The target is a portion of outer envelope protein 61 from flowering plants. The site is a mostly helical surface where acidic side chains lie among lysines and small nonpolar patches, and the binder is a nanobody (VHH).

Target sequence: MMNPEMMRLAEEQMRRMSPDDLARMQRQLASNPDLVKLASESMINMTPHDFKIAFQQLNQTSPEEMLSMAEKLATAKPEEFAAMKAQADAQISHAISGAKALKQQGNELHSRGRYAEAAAKYDLAKDSLKNVPSAAALTLRVQCSLNLMSCYLKSGKFQECLNEGSEVLLGCDDSSNVVVKACYRRGQAYRGLGNLQAAVADLSKAHEISPEDETIAEVLRETQG

Starting nanobody: EVQLVESGGGVVQPGGSLRLSCAASGFTIDSKNLYWYRQAAGIERELIASIRFGVFENFVKSVKGRFTISRDNSENTMYLQMNSLRAEDTGLYYCATKIRDPRREISGSHWGQGTLVTVSS

Modelled complex:
């Protein structure tokens, strides 16, 4: 769940610090909102990758802040863990709710053909979730990226669509729905840029995964011939 | 003001190696998402590599195993080590980051000027 190696490293640093250093770190921790992020990660079923990301975000600026967080986690009583988890869950839930609302606003703007404004909403939703260590937040960020690609296509911003889709596909592993949408939209961006070879490659990938989709198949045929 | 400056490009024979540099100013690179793009003549820039959250590297299939990313936070510089270079690696190499500018509605990509890599026999 958590990476035990990182916890041991934090504990070792903590043991080497003076009482004055510890007191100073406690005051810094009280003024540092990243404490909540670290606590929430220790209570979420996270991969070592997710833990490293959040741990770096919390303590890139101060080793003292890192050690104080590790001390709290190492010495917390069960009821203290429950309270920390409850607050962390609430903060994650609040961030996700805010991003969902922004995405819904983007969807409404998109349906009215206001693509530049829709793109701004999707981008803000993505940015608000960039440091939220949750599978739900990652899913929502990817959904916003796909919608952003649609906005770019509809606005003729093909290079921007290409860049967004490449980022999604590079980070995306095995979601066939995400890959189908990203490849389909990036393929259309390549068409718009006149790179028909790359367009066929992407559209063929989308068609291979979703052969029953008549829209993808039609666009692929048009691009080839 | 965010700036990225690429350097280290040059002419190299197939199978050779080059190390590109991406010096950043106006922000610190330590935990930022950074990207390498490549542009061959007459086509669009293509994403070839990323380093996410300062530690997690991803590469496109065509360069995986041959290219690596590293960085020196004290010099605020990212590097791309390119080994076993091939003719298809020829192109203009850019580093990039995406930063939300409070003066803009949408996060903007920031690019360098690029550094030219030519792989020729």

Every structure and outcome here reflects how a predictive model sees the interface, and none is a laboratory measurement. Residues are numbered sequentially along each chain, not by an antibody scheme. Each step edits the reference, meaning the best nanobody so far, and is compared with it.

## Step 1: position 58

The edit is N to Y at position 58, in CDR2, where the asparagine rests against target L170. How does an aromatic ring fare there?

Result: Predicted affinity falls. The variant has no reliable pose, so crowding by the larger ring is only a possible explanation.

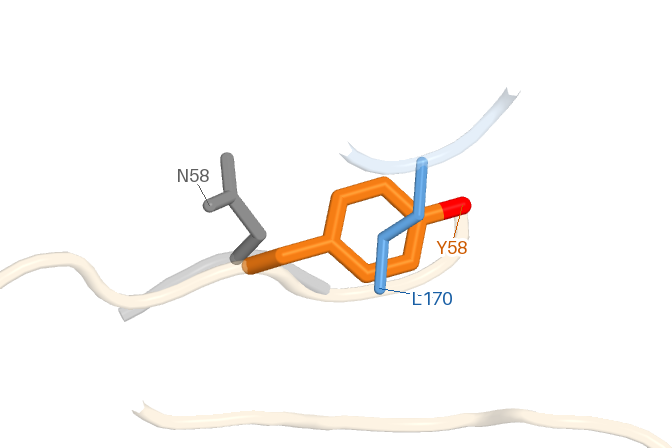
N to Y at position 58, overlaid on the earlier pose near target L170, with the old side chain gray, the new one orange and target residues blue. Throughout, dashed lines are the polar contacts of just the one model drawn; some don't hold up in repeat predictions, and the text doesn't count them.

## Step 2: position 98

In CDR3, binder K98 forms salt bridges with target E164 and E167 but also lies near the positive target K126. What follows from K to P at position 98?

Result: The edit is computed to be unfavorable, and the binder's placement is uncertain. Proline cannot form those bridges and restricts the backbone, which probably outweighs any relief from repulsion.

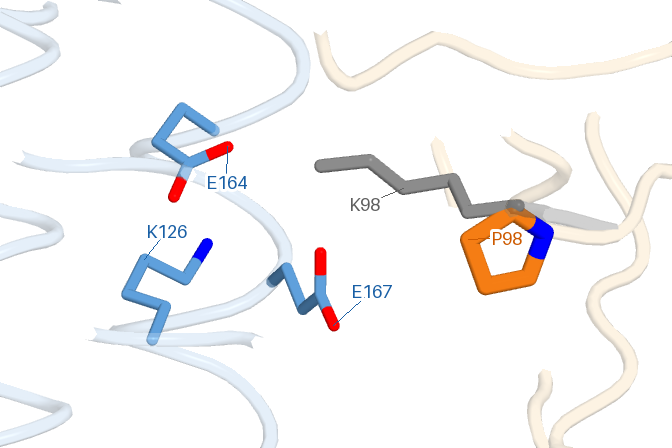
K to P at position 98, overlaid on the earlier pose, with target K126, E164 and E167.

## Step 3: positions 53 and 106

This step pairs F to W at position 53 (CDR2) with I to Y at position 106 (CDR3). The phenylalanine grazes target Q56 and K130, while the isoleucine sits against target A119, A120 and D123. What does enlarging both do?

Result: The variant is expected to be a weaker binder and has no dependable pose. Added bulk may be responsible, but neither edit can be singled out.

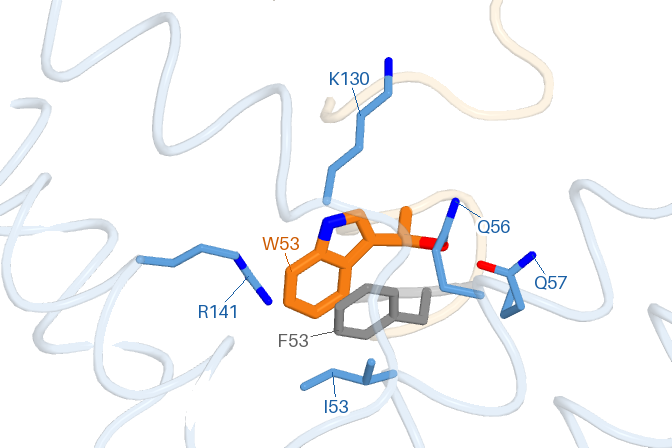
F to W at position 53, with target I53, Q56, Q57, K130 and R141.

## Step 4: position 56

The ring of binder F56, in CDR2, lies against target K52. How does F to H at position 56 compare?

Result: It is predicted to weaken binding, with no trustworthy view of the new contacts. A smaller, more polar ring may cover the lysine's hydrocarbon stem less well.

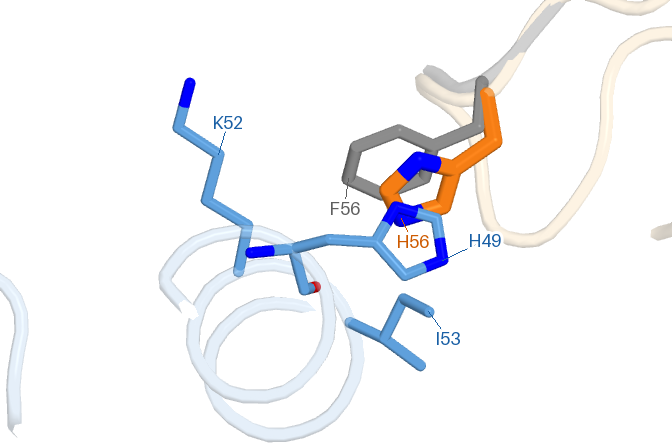
F to H at position 56, overlaid on the earlier pose, with target H49, K52 and I53.

## Step 5: position 56

F to V at position 56 replaces the same ring beside target K52 with a short, nonpolar branch. Which way does the prediction move?

Result: Predicted affinity falls, and the pose is unresolved. With histidine, this suggests that the broad ring is useful as long as it lies against that lysine.

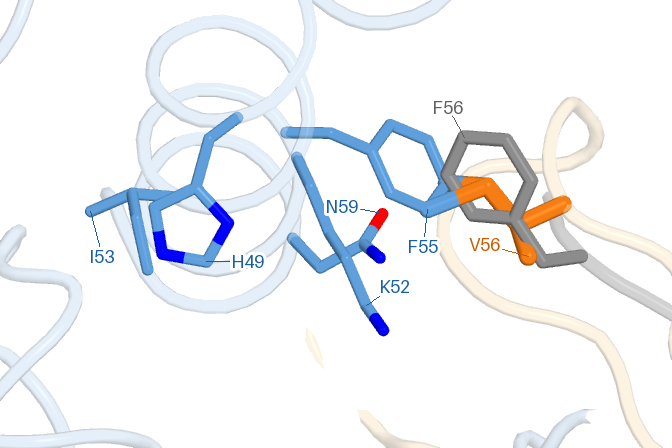
F to V at position 56, with target H49, K52, I53, F55 and N59.

## Step 6: position 57

Binder E57, in CDR2, has no consistent contact with the target. What is the effect of E to T at position 57?

Result: The edit is predicted to strengthen binding and enters the reference. T57 has no stable partner either, but the pose shifts and binder R100 now meets target L124. Removing a negative charge may ease the approach to an acidic site, though no direct contact shows this.

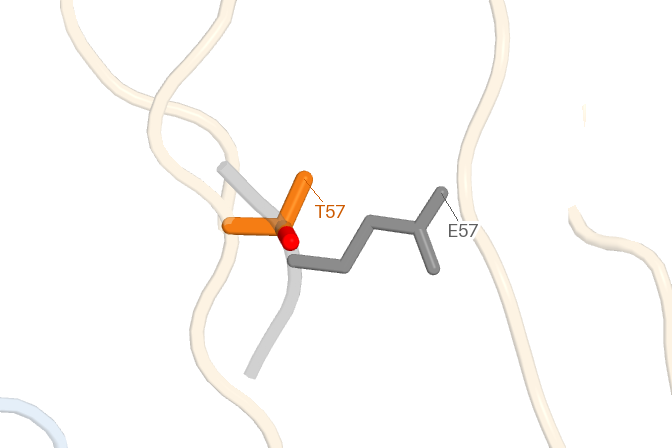
E to T at position 57, with no target residue near enough to draw.

## Step 7: position 56

In the new reference, binder F56 has no lasting target contact. What happens with F to N at position 56?

Result: Predicted affinity is about unchanged, and the reference stays. In a shifted pose, the asparagine brushes target Q56 and binder I106 leaves target A120. The ring seems dispensable once it is away from target K52.

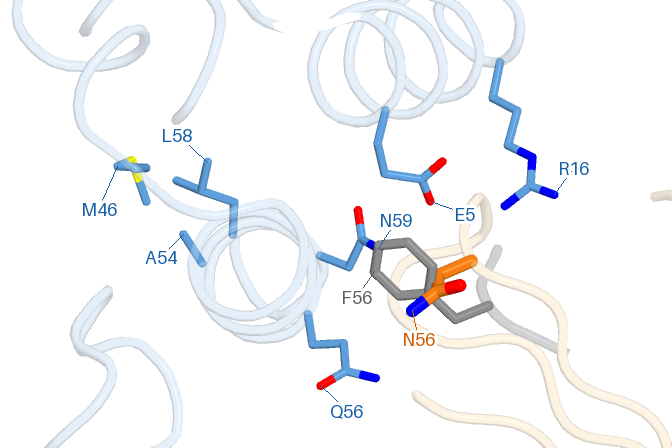
F to N at position 56, with target residues including R16, Q56 and N59.

## Step 8: positions 105 and 107

The CDR3 edits are E to L at position 105 and S to H at position 107. The glutamate skims target A120 and D123, and the serine makes hydrogen bonds to that aspartate, including one through the backbone. How does the pair fare?

Result: It is computed to be strongly unfavorable, leaving no credible pose. Histidine may disrupt the serine's hydrogen bonds, although the two effects cannot be separated.

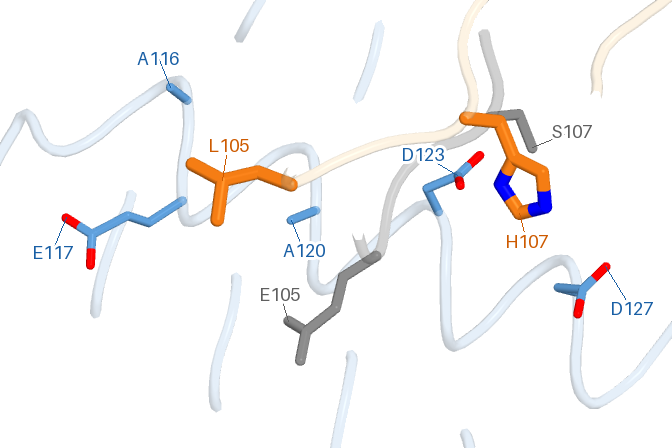
S to H at position 107 and E to L at position 105, with target residues including A120, D123 and D127.

## Step 9: position 100

Binder R100, in CDR3, forms a salt bridge with target D123 and lies along target L124 and D127. What does R to M at position 100 do?

Result: Predicted affinity falls sharply, and the new contacts are uncertain. Methionine keeps a long, flexible chain but has no charge, which points to the salt bridge as the likely loss.

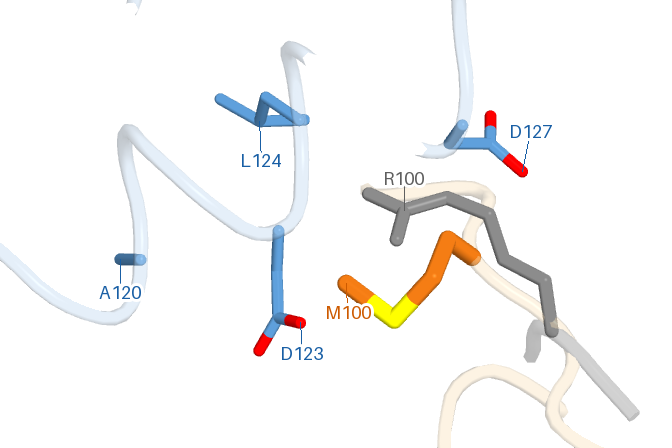
R to M at position 100, with target A120, D123, L124 and D127.

## Step 10: position 100

R to E at position 100 reverses the charge of the side chain that touches target D123, L124 and D127. What should be expected?

Result: This variant is expected to be a much weaker binder and cannot be placed reliably. Glutamate would probably be repelled by the aspartates, and both replacements suggest a need for positive charge here.

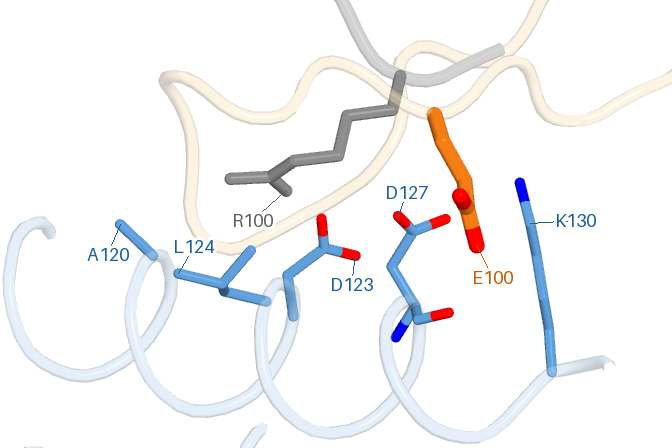
R to E at position 100, overlaid on the earlier pose, with target residues including D123, L124 and D127.

## Step 11: position 30

Binder D30, in CDR1, makes no persistent target contact. How does D to S at position 30 compare?

Result: Predicted affinity rises, and the edit is carried forward. S30 also lacks a regular partner. As the pose moves, binder K32 nears the like-charged target K130 and binder I106 loses target A120. These contacts do not explain the gain, which may again come from shedding negative charge.

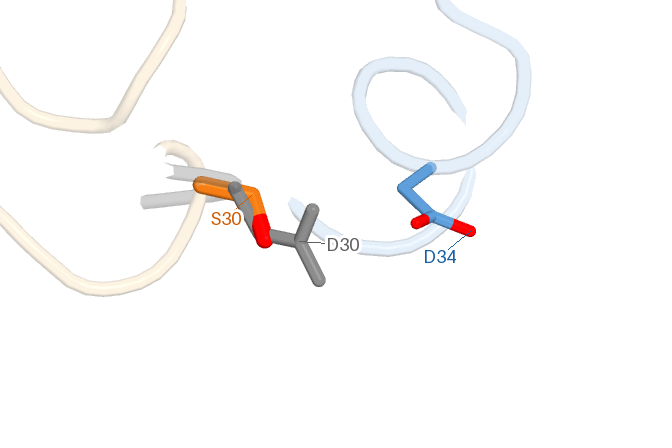
D to S at position 30, with the old binder overlaid on the new pose and target D34 drawn.

## Step 12: position 58

Binder N58 still rests against target L170. What comes of N to W at position 58?

Result: The edit is predicted to weaken binding greatly, and no clear pose emerges. Both tyrosine and tryptophan lose ground, so this spot probably lacks room for a large ring despite its nonpolar neighbor.

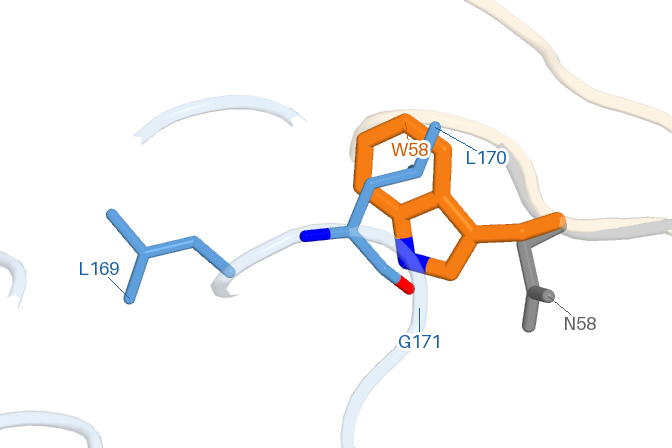
N to W at position 58, overlaid on the earlier pose, with target L169, L170 and G171.

## Step 13: positions 56 and 104

F to G at position 56 comes with R to T at position 104, in CDR3. The phenylalanine now only grazes target I53 and Q57, and the arginine has no consistent target partner. What is their joint effect?

Result: The pair is computed to be favorable, and both edits join the reference. G56 lightly touches target R16, while T104 makes no lasting contact. In the shifted pose, binder R52 gains a salt bridge with target E167, binder F53 trades target K130 for Q60, and binder I106 leaves target Y152. Glycine may let CDR2 settle differently, but neither edit is tested alone.

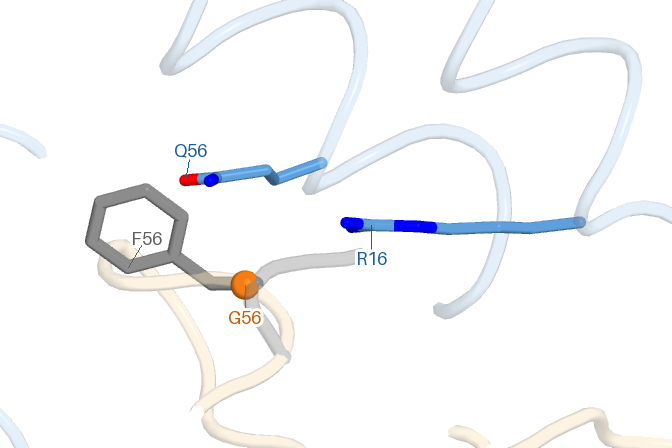
F to G at position 56, with the old binder overlaid on the new pose, near target R16 and Q56.

## Step 14: position 107

Binder S107 retains its hydrogen bonds to target D123. How does the polar exchange S to N at position 107 turn out?

Result: Predicted affinity falls steeply, with the pose in doubt. Asparagine can form hydrogen bonds too, so the serine's small size and exact reach probably matter.

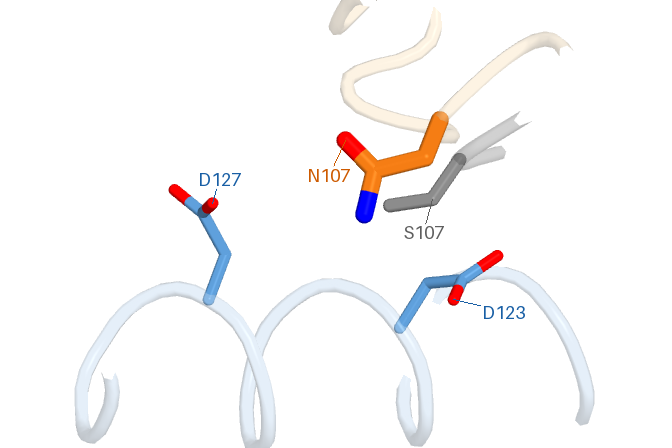
S to N at position 107, with target D123 and D127.

## Step 15: positions 59 and 105

The edits are F to L at position 59, in CDR2, and E to I at position 105. The phenylalanine just reaches target L170, and the glutamate brushes target A120 and D123. What does changing both do?

Result: The variant is expected to be a far weaker binder and has no convincing pose. Such light contacts do not explain so large a loss. Step 8 also makes position 105 nonpolar, but neither step isolates that edit.

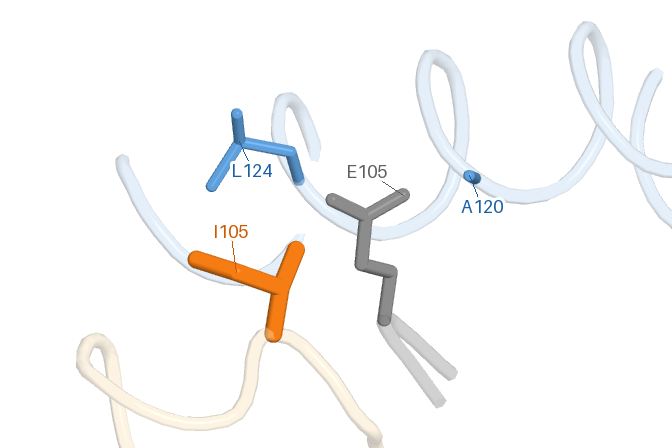
E to I at position 105, overlaid on the earlier pose, with target A120 and L124.

## Step 16: position 107

S to K at position 107 puts a positive charge where serine hydrogen-bonds to target D123. How does the prediction respond?

Result: The edit is computed to be highly unfavorable, and its contacts are unresolved. Like asparagine, lysine is probably too large for the close approach that serine allows, even with a complementary charge.

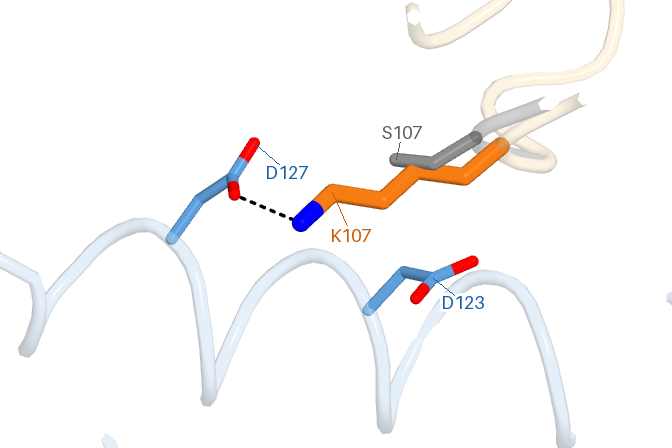
S to K at position 107, with target D123 and D127.

## Step 17: position 53

Binder F53 now nestles against target Q57, Q60, N131 and P133. What follows from F to T at position 53?

Result: The edit is predicted to weaken binding. Threonine only skims target K130, N131 and R141. The pose shifts, with binder I106 gaining target A120 and binder E44 losing target L162. The short side chain apparently cannot span the surface that the ring covers.

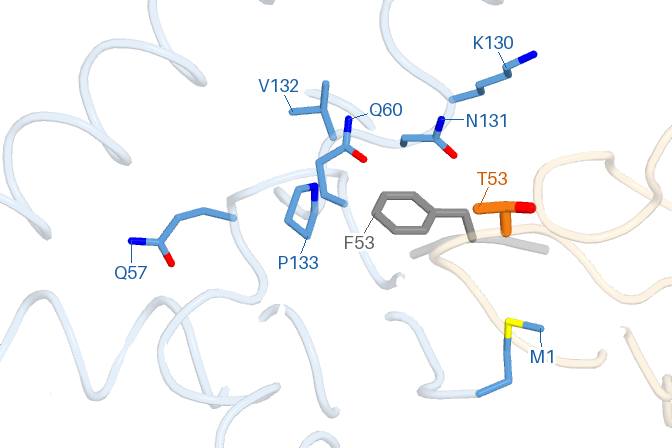
F to T at position 53, with target residues including Q57, Q60, K130, N131 and P133.

## The best design and what the target favors

The best design is the reference from step 13, carrying D to S at position 30, F to G at position 56, E to T at position 57 and R to T at position 104. It is expected to be a much stronger binder than the start, with moderate confidence in its modelled interface.

Final nanobody: EVQLVESGGGVVQPGGSLRLSCAASGFTISSKNLYWYRQAAGIERELIASIRFGVGTNFVKSVKGRFTISRDNSENTMYLQMNSLRAEDTGLYYCATKIRDPRTEISGSHWGQGTLVTVSS

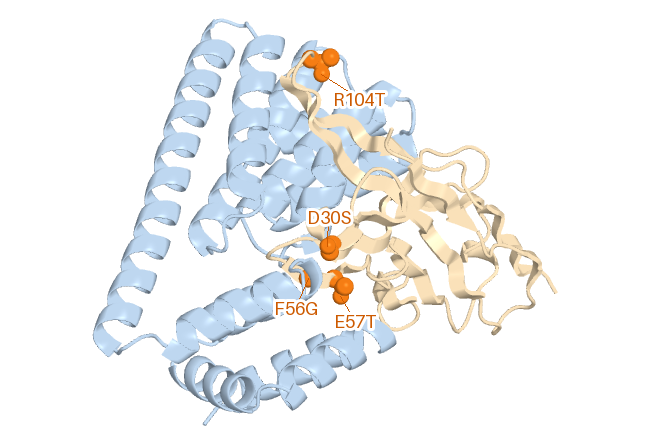
The final complex, with the target pale blue, the binder pale orange and side chains that differ from the start as orange spheres.

The predictions favor a CDR3 that complements the target's acidic helices: positive K98 facing target E164 and E167, and positive R100 with small, hydrogen-bonding S107 at target D123. Nonpolar binder I106 lies alongside, on target A119 and D123. In CDR2, they favor phenylalanine at position 53 and a compact residue such as asparagine at position 58.

Other contacts complete the modelled interface but are untested by edits. Binder Y35 and R52 make polar contacts with target E167, framework L47 covers target S166, E167 and L170, and framework E44 meets target L162, L193 and N195.

The predicted gains all come from positions with little direct contact, through small neutral residues at 30 and 57 and, jointly, at 56 and 104. The predictions argue against proline at position 98, losing the positive charge at 100, enlarging 107, placing large rings at 58 or shrinking 53, and, less certainly, against a nonpolar residue at 105.